Reshaping a minibinder for a SUKH-3 domain protein

The starting design is a 64-residue helical minibinder that rests its second and fourth helices against a SUKH-3 domain containing protein. All structures and outcomes here are computed predictions, not measurements.

Target: MSSWSPEVDEVLEASGWTPGRKVDTARWRSMFHAVGLAMHDAAEAFLQEFGGLTVNVSGPGISCARTPFELNPELAWGEDDRFTEWGEAIGRHLYPLGELDHGRFFLGIDEVGMIYLVETWVASFGPMPHAMENLVLGVAPRRIDEGYEPAGQPS

Starting binder: MRYTREEIQEIVATKSRRESREIMKEQFEVMSLEELEKELKEFKKLGAKDFILKILMMLIALKQ

Folding the sequences together gives this model.
């Protein structure tokens, strides 16, 4: 029994995912730990299951076009400051997951399993596992950075 | 072909982060831990941008 529609299962399986997939996350953990970004449990769980996958989708989606995404934290190599700064601004611990739309947007996850685009703005796809359906089927994320200030902290 | 440290600094100063990251990955990922530690030390002496230093620090962590 899948927590997703059969279409989403089929796309994920075509990308190399299987139920019970579990890959080693130690490489990503070591990389980002070296620059002070700790892999929280939600990030580890996500990357154990989906890390290393490239999901190639295209065409019309539910509320936006479906675009490919790459679930490889290495794509955010050197971008740790982006995740730390937005994490502080929205009161979450953001960890990099990869990229959406041929590298146009970074993907991130917080400690409670919410998935985000993380740019000079931030938008939410909602929590896992539903966020995966939104990515695969083309549901536009909701911008959430409006009204946030960098926590009243000194600039 | 490998770039000099001066060329790496110029690449980072003039190209996108994505392109710079790919170039540095290709050059540095094949180096031994000892070579990477030397590169980090030398780039620090040159006052290189944090982006270069972070890439090297992450690679060093992977080679331990």
């Amino acid at each position: 029994m899948s927590s997703w529609s059969p279409e989403v299962d089929e796309v994920l399986e075509a990308s190399g995912w299987t139920p019970g997939r579990k890959v080693d996350t130690a490489r990503w953990r070591s990389m980002f730990h070296a620059v002070g970004l700790a892999m929280h449990d939600a990030a580890e769980a996500f990357l154990q299951e989906f890390g290393g996958l490239t999901v190639n989708v295209s065409g019309p989606g539910i509320s936006c076009a479906r675009t490919p995404f790459e679930l490889n934290p290495e794509l955010a190599w050197g971008e740790d400051d982006r995740f730390t700064e937005w994490g502080e601004a929205i009161g979450r611990h953001l960890y990099p997951l990869g990229e959406l739309d041929h590298g146009r947007f970074f993907l991130g996850i917080d400690e409670v399993g919410m998935i985000y685009l993380v740019e000079t703005w931030v938008a939410s796809f909602g929590p896992m596992p539903h966020a995966m359906e939104n990515l695969v089927l083309g549901v536009a994320p909701r911008r959430i950075d409006e009204g946030y200030e960098p926590a009243g902290q000194p600039s | 072909m490998r770039y000099t440290r001066e060329e790496i600094q110029e690449i980072v100063a003039t190209k996108s982060r994505r392109e710079s990251r790919e170039i540095m990955k290709e050059q540095f990922e094949v180096m031994s831990l000892e070579e990477l530690e030397k590169e980090l030390k030398e780039f620090k002496k040159l006052g290189a941008k944090d982006f270069i230093l972070k890439i090297l620090m992450m690679l060093i962590a992977l080679k331990q």

From helix 2, the binder's R17 and R21 reach the target's W77–E79 loop. From helix 4, its K54 pairs with target D80, while its M58 lies against target M31, F32, V35 and W77. Each variant makes one or more swaps in the parent, the best binder so far.

1. Binder R17 hydrogen-bonds to the target's G78 backbone and forms salt bridges with its E79 and D81. Does binding survive R17N intact? Yes, predicted binding is about the same, and the parent stays. Asparagine hydrogen-bonds to target E79 and binder K54 picks up target D81, which may offset the lost bridges.

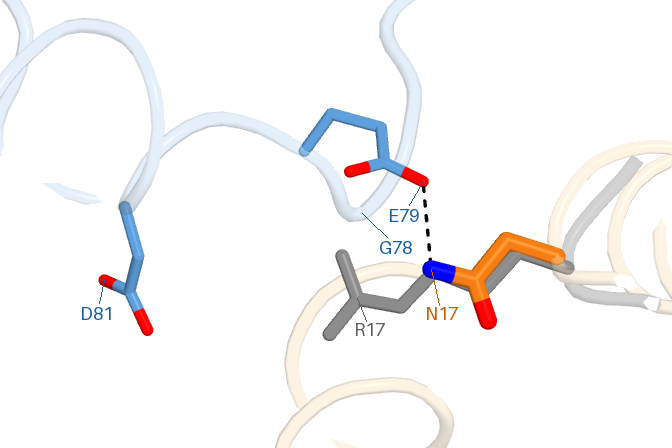
R17N beside target G78, E79 and D81, with the old side chain gray, the new one orange and target residues blue. Throughout, dashed lines are the polar contacts of just the one model drawn; a bond that most other predictions lack is treated as absent in the text.

2. Binder R21 grips target L75, W77 and E79. The binder's F51 and L59 touch target G78 and W77 respectively, and its A61 grazes target S30 and A34. Is R21V+F51W+L59Y+A61M a neutral change? No, it is predicted to be very detrimental. No reliable bound arrangement emerges, and the blame cannot be divided among the swaps.

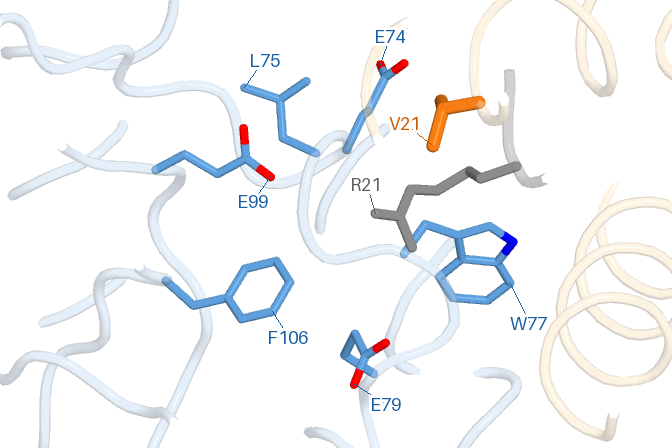
R21V with target residues including L75, W77 and E79.

3. Binder K25 and I55 lean on target W77, while the binder's R17 faces acidic residues and its A61 sits at the rim. Does R17E+K25A+I55V+A61K make the binder stick better? No, modelled binding is far worse, with no trustworthy placement. Repulsion between the new glutamate and target E79 and D81 is one possible cause.

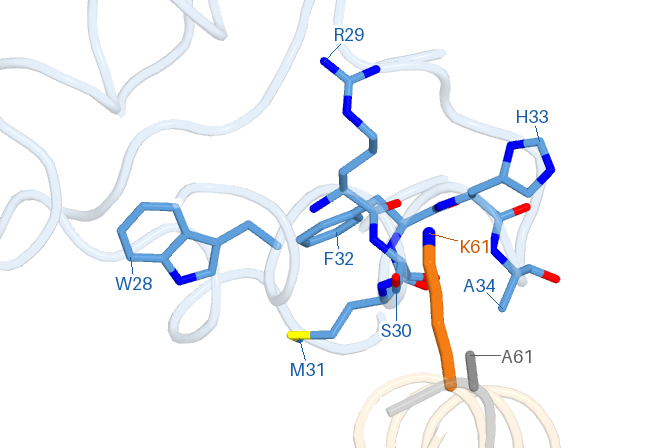
A61K, laid onto the parent's pose, near target S30, M31 and A34.

4. Binder R21 hydrogen-bonds to the target's L75 and W77 backbone and pairs with its E79. How would binding shift with R21Y? It would hardly shift, by prediction, so the parent stays. The binder repositions, and tyrosine lies against target E74 and W77, hydrogen-bonding to the former. These contacts may compensate for those lost.

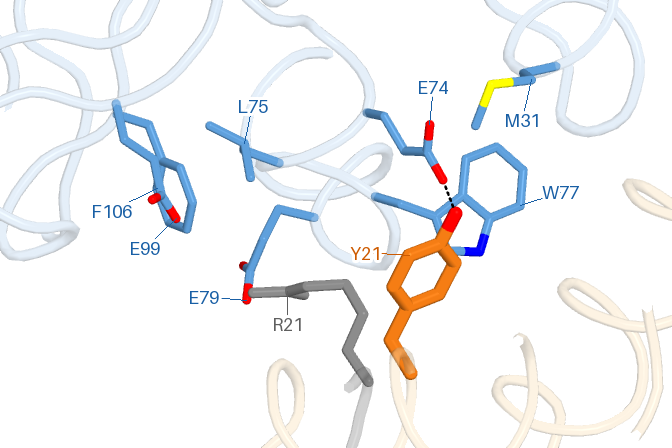
R21Y with target residues including E74, W77 and E79.

5. Binder E29 brushes target W77, and binder K54 rests on target V35 while pairing with target D80. Does E29R+K54M do anything to binding? Yes, it greatly weakens predicted binding, leaving the docking uncertain. Losing the positive charge beside target D80 is a plausible cause, though either swap could contribute.

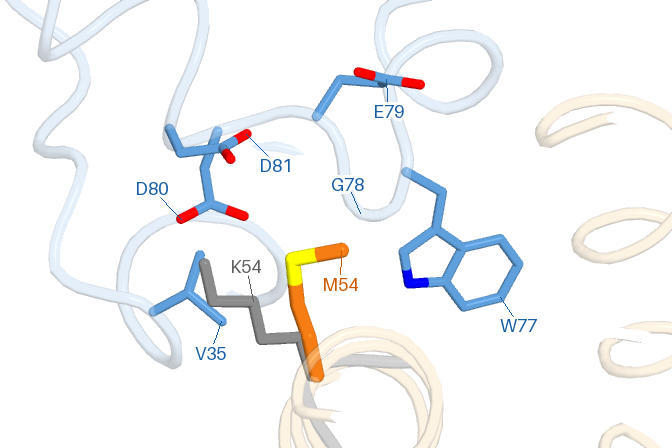
K54M, laid onto the parent's pose, near target V35, D80 and D81.

6. What does K54Y, replacing only that lysine beside target V35 and D80, do to affinity? It sharply reduces expected affinity. There is no dependable complex to inspect, but this single swap suggests that an uncharged ring cannot replace a flexible, positive side chain at this acidic patch.

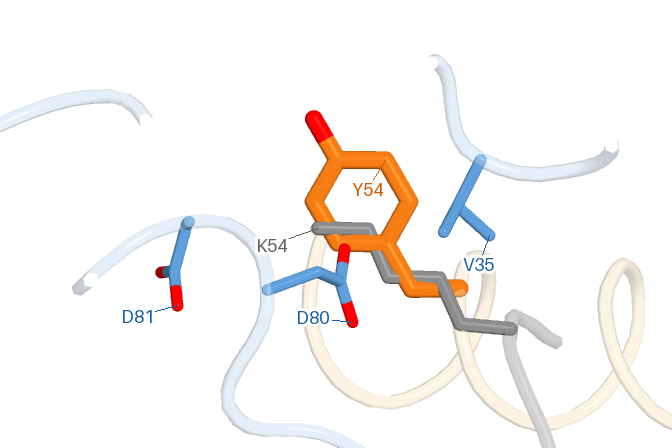
K54Y beside target V35, D80 and D81.

7. Binder K25 touches target W77, while binder K41, on helix 3, has no consistent target contact. Does binding survive K25G+K41R intact? Yes, it is essentially intact in the prediction, and the parent is kept. Glycine scarcely reaches target W77, so the lysine's contact there appears dispensable.

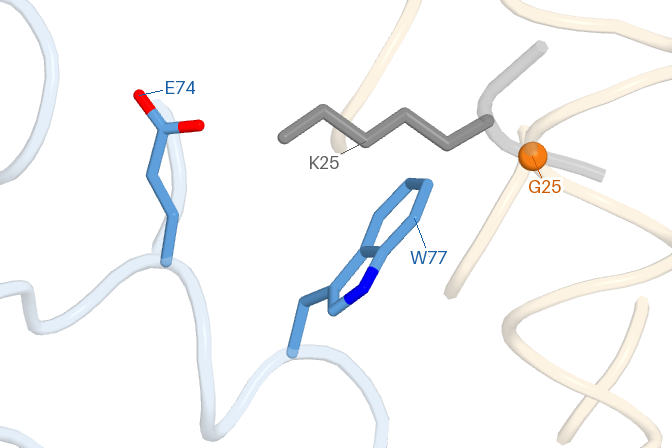
K25G beside target E74 and W77.

8. The binder's R21 holds target L75, W77 and E79, its F51 touches target G78, and its K54 meets target V35 and D80. Binder K49 sits in a loop, off the interface. Is R21K+K49S+F51W+K54R neutral for binding? No, the predicted benefit is large, and this becomes the parent. Lysine keeps the bridge to target E79, tryptophan hydrogen-bonds to the target's G78 backbone, and arginine bridges both target D80 and D81. Tryptophan's ring NH and arginine's broad charged tip probably help, though no swap is isolated.

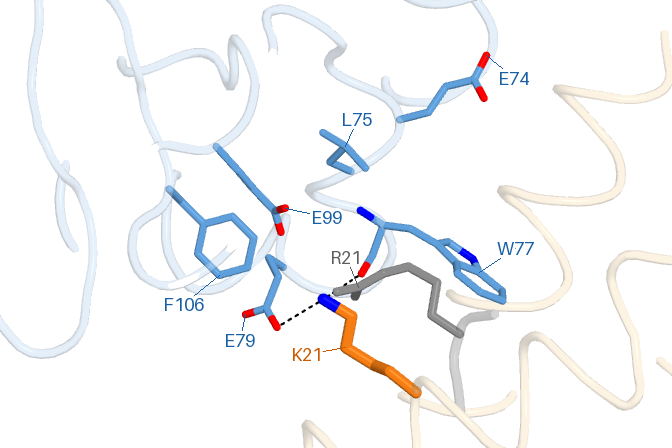
R21K with target residues including L75, W77 and E79.

9. Binder R18 now only skims target G103, while binder K21 bonds to the target's W77 backbone and E79. How would binding shift with R18L+K21M? It is predicted to weaken greatly. Leucine finds no lasting contact, and methionine merely rests on target W77. Losing polar bonds at position 21 may be responsible, since even the tolerated tyrosine made one.

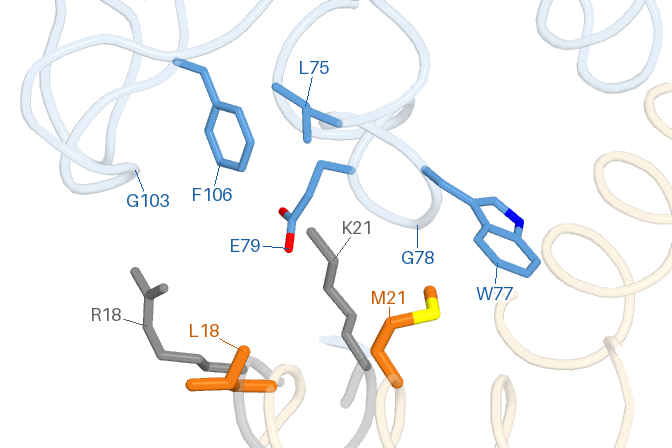
K21M and R18L with target residues including W77, E79 and G103.

10. Binder M24 grazes target W77, and binder K25 lies against it. Does M24L+K25G do anything to binding at all? Yes, it strengthens modelled binding, and both swaps join the parent. Both new residues only brush target W77, and binder L62 loses a backbone hydrogen bond to target R27. The contacts do not explain the gain.

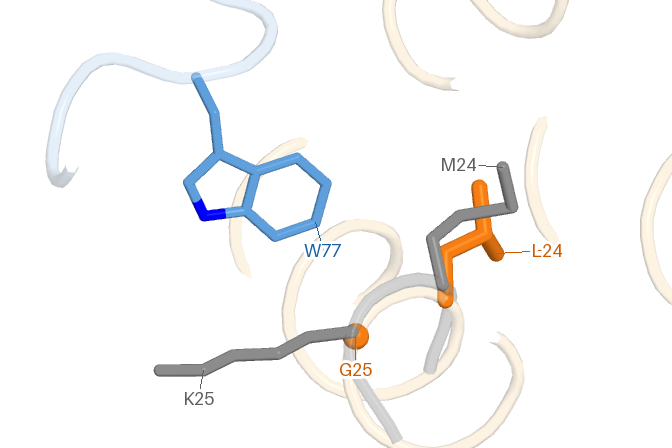
K25G and M24L beside target W77.

11. The binder's K21 pairs with target E79, its W51 bonds to target G78, and its R54 bridges target D80 and D81. Binder V30 is off the interface. Does K21R+V30P+W51F+R54K make the binder stick better? No, computed binding is much worse. The hydrogen bond to target G78 and position 54's bridge to target D81 disappear. Either loss could matter, and proline may also strain helix 2.

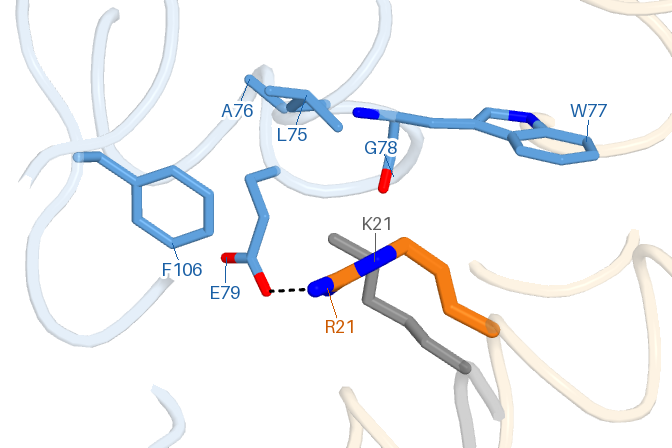
K21R with target residues including W77, G78 and E79.

12. Binder W51 hydrogen-bonds to the target's G78 backbone. What does W51Q do to affinity? It cuts predicted affinity steeply. Glutamine makes no stable contact, and binder K21 loses its bridge to target E79. Glutamine can donate hydrogen bonds too, so tryptophan's large, rigid ring may be what holds the donor in place.

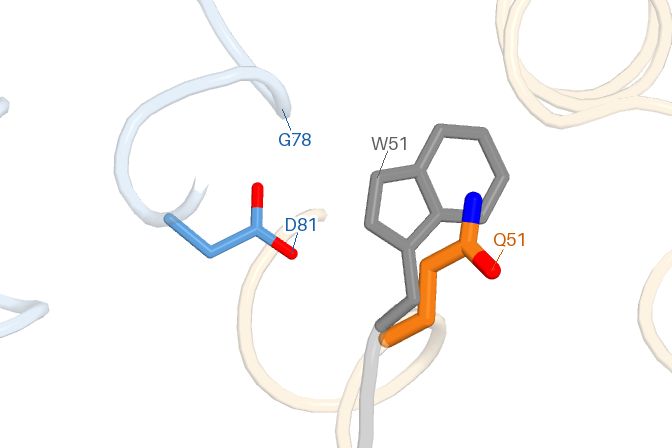
W51Q beside target G78 and D81.

13. Binder W51 bonds to target G78, and binder A61 lightly touches target S30, M31 and A34. Does binding survive W51F+A61L intact? No, it weakens severely in the prediction, with no convincing bound position. Phenylalanine lacks the ring NH and leucine may crowd the target helix, but these effects cannot be separated.

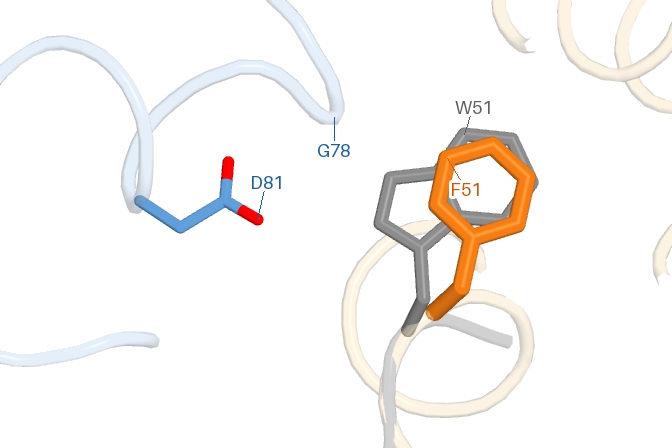
W51F, laid onto the parent's pose, beside target G78 and D81.

14. Binder R17 engages target G78, E79 and D81, though it lies near the target's positive R82. Binder K21 holds target L75, W77 and E79. Is R17Y+K21R a neutral change? No, it is computed to be highly detrimental, and the placement is unreliable. Asparagine was tolerated at 17 in the starting design, so tyrosine's bulk or the swap at 21 seems likelier than lost charge alone.

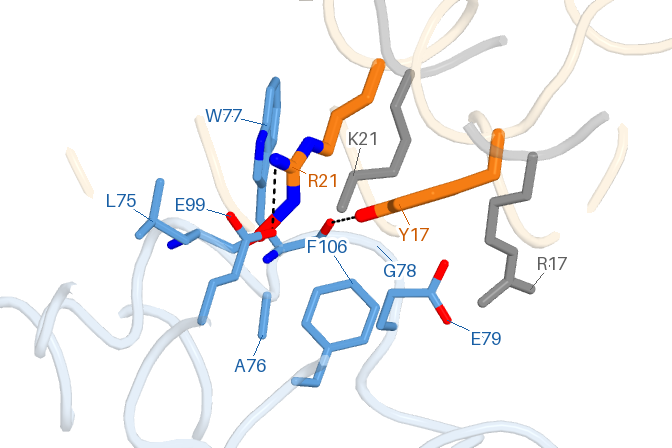
K21R and R17Y with target residues including W77, G78 and E79.

15. Binder K21 bonds to target L75, W77 and E79, and binder R54 spans target D80 and D81. How would binding shift with K21R+R54K? Predicted binding would fall a long way. Arginine at 21 misses the target's L75 backbone, and lysine at 54 misses target D81. Charge is unchanged, so side-chain geometry probably matters at one or both sites.

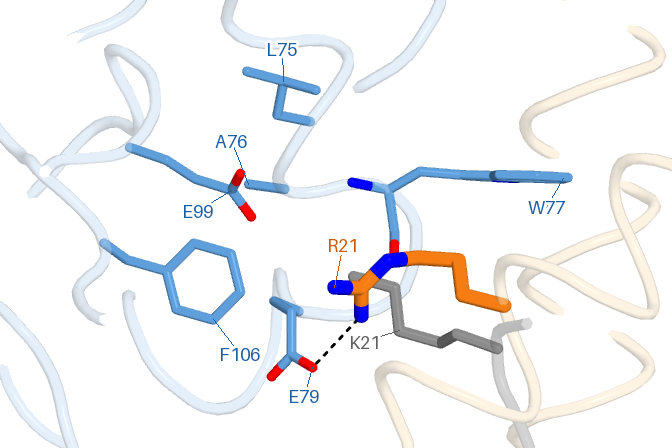
K21R with target residues including L75, W77 and E79.

16. Binder I55 sits against target W77 and G78. Does I55S do anything to binding? Yes, it strengthens predicted binding and is carried forward. Serine still touches target W77, binder W51 settles against target G78, and binder R18 gains a hydrogen bond to the target's R104 backbone. Binder R54 sits less snugly on target D81 but keeps the salt bridge. The smaller side chain may give the binder's tryptophan room to seat.

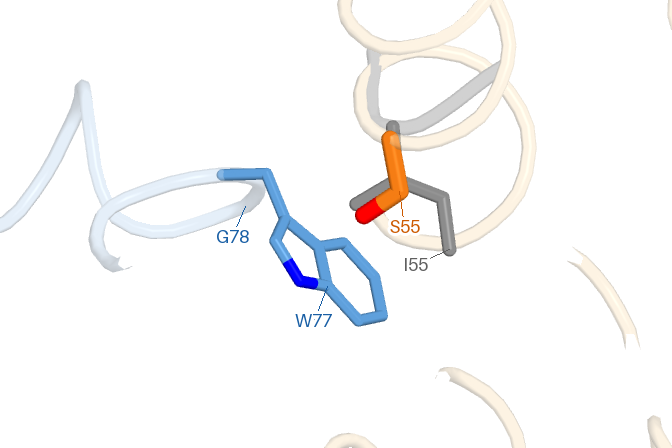
I55S beside target W77 and G78.

17. Binder W51 now lies against target W77 and G78, bonding to the latter, while binder A61 skims target S30, M31 and A34. What does W51L+A61I do to affinity? It greatly reduces expected affinity, and no credible complex emerges. Leucine cannot supply tryptophan's hydrogen bond, and isoleucine may be too bulky at the rim, so either could be responsible.

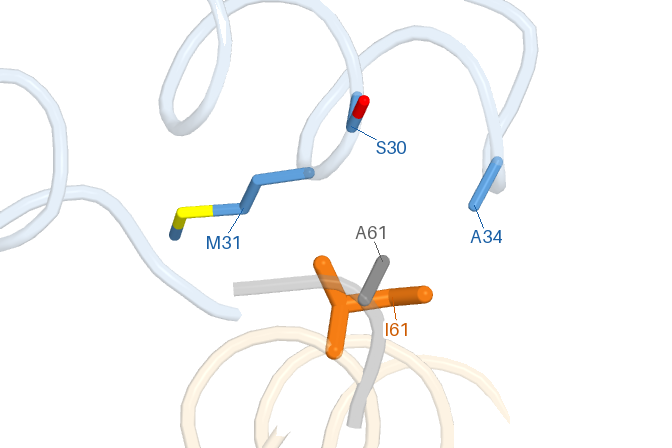
A61I beside target S30, M31 and A34.

The best design is variant 16, which carries R21K+M24L+K25G+K49S+F51W+K54R+I55S. It is predicted to bind far better than the start, with a confidently modelled interface.

Final binder: MRYTREEIQEIVATKSRRESKEILGEQFEVMSLEELEKELKEFKKLGASDWILRSLMMLIALKQ

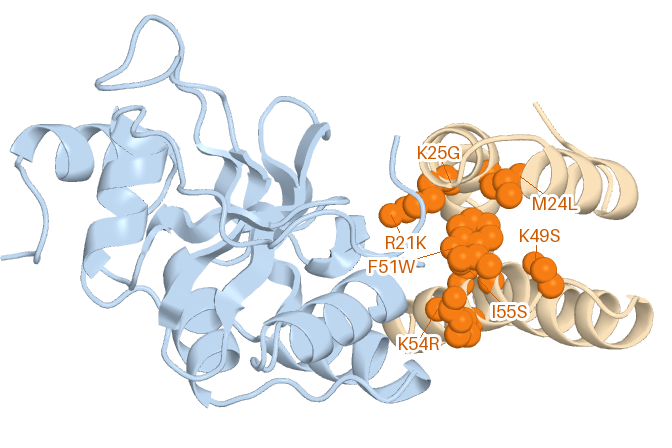
The final complex, with the target pale blue, the binder pale orange and side chains that differ from the start as orange spheres.

The predictions favor a binder that surrounds target W77, hydrogen-bonds to the nearby backbone and meets target E79, D80 and D81 with positive charge. On the binder, that means tryptophan at 51 and the pairing of lysine at 21 with arginine at 54, supported by arginine at 17. Small serine is preferred over isoleucine at 55, and position 25 needs no side chain. The binder's M58, L59 and L62 supply nonpolar contact across target M31, F32, V35 and W77, although none is tested alone.

The predictions disfavor replacing the binder's W51, removing the charge at 54, or exchanging the lysine and arginine at 21 and 54. Variants with a nonpolar residue at 21, glutamate or tyrosine at 17, or something larger than alanine at 61 also fare poorly, but always alongside other swaps, so those warnings are less certain.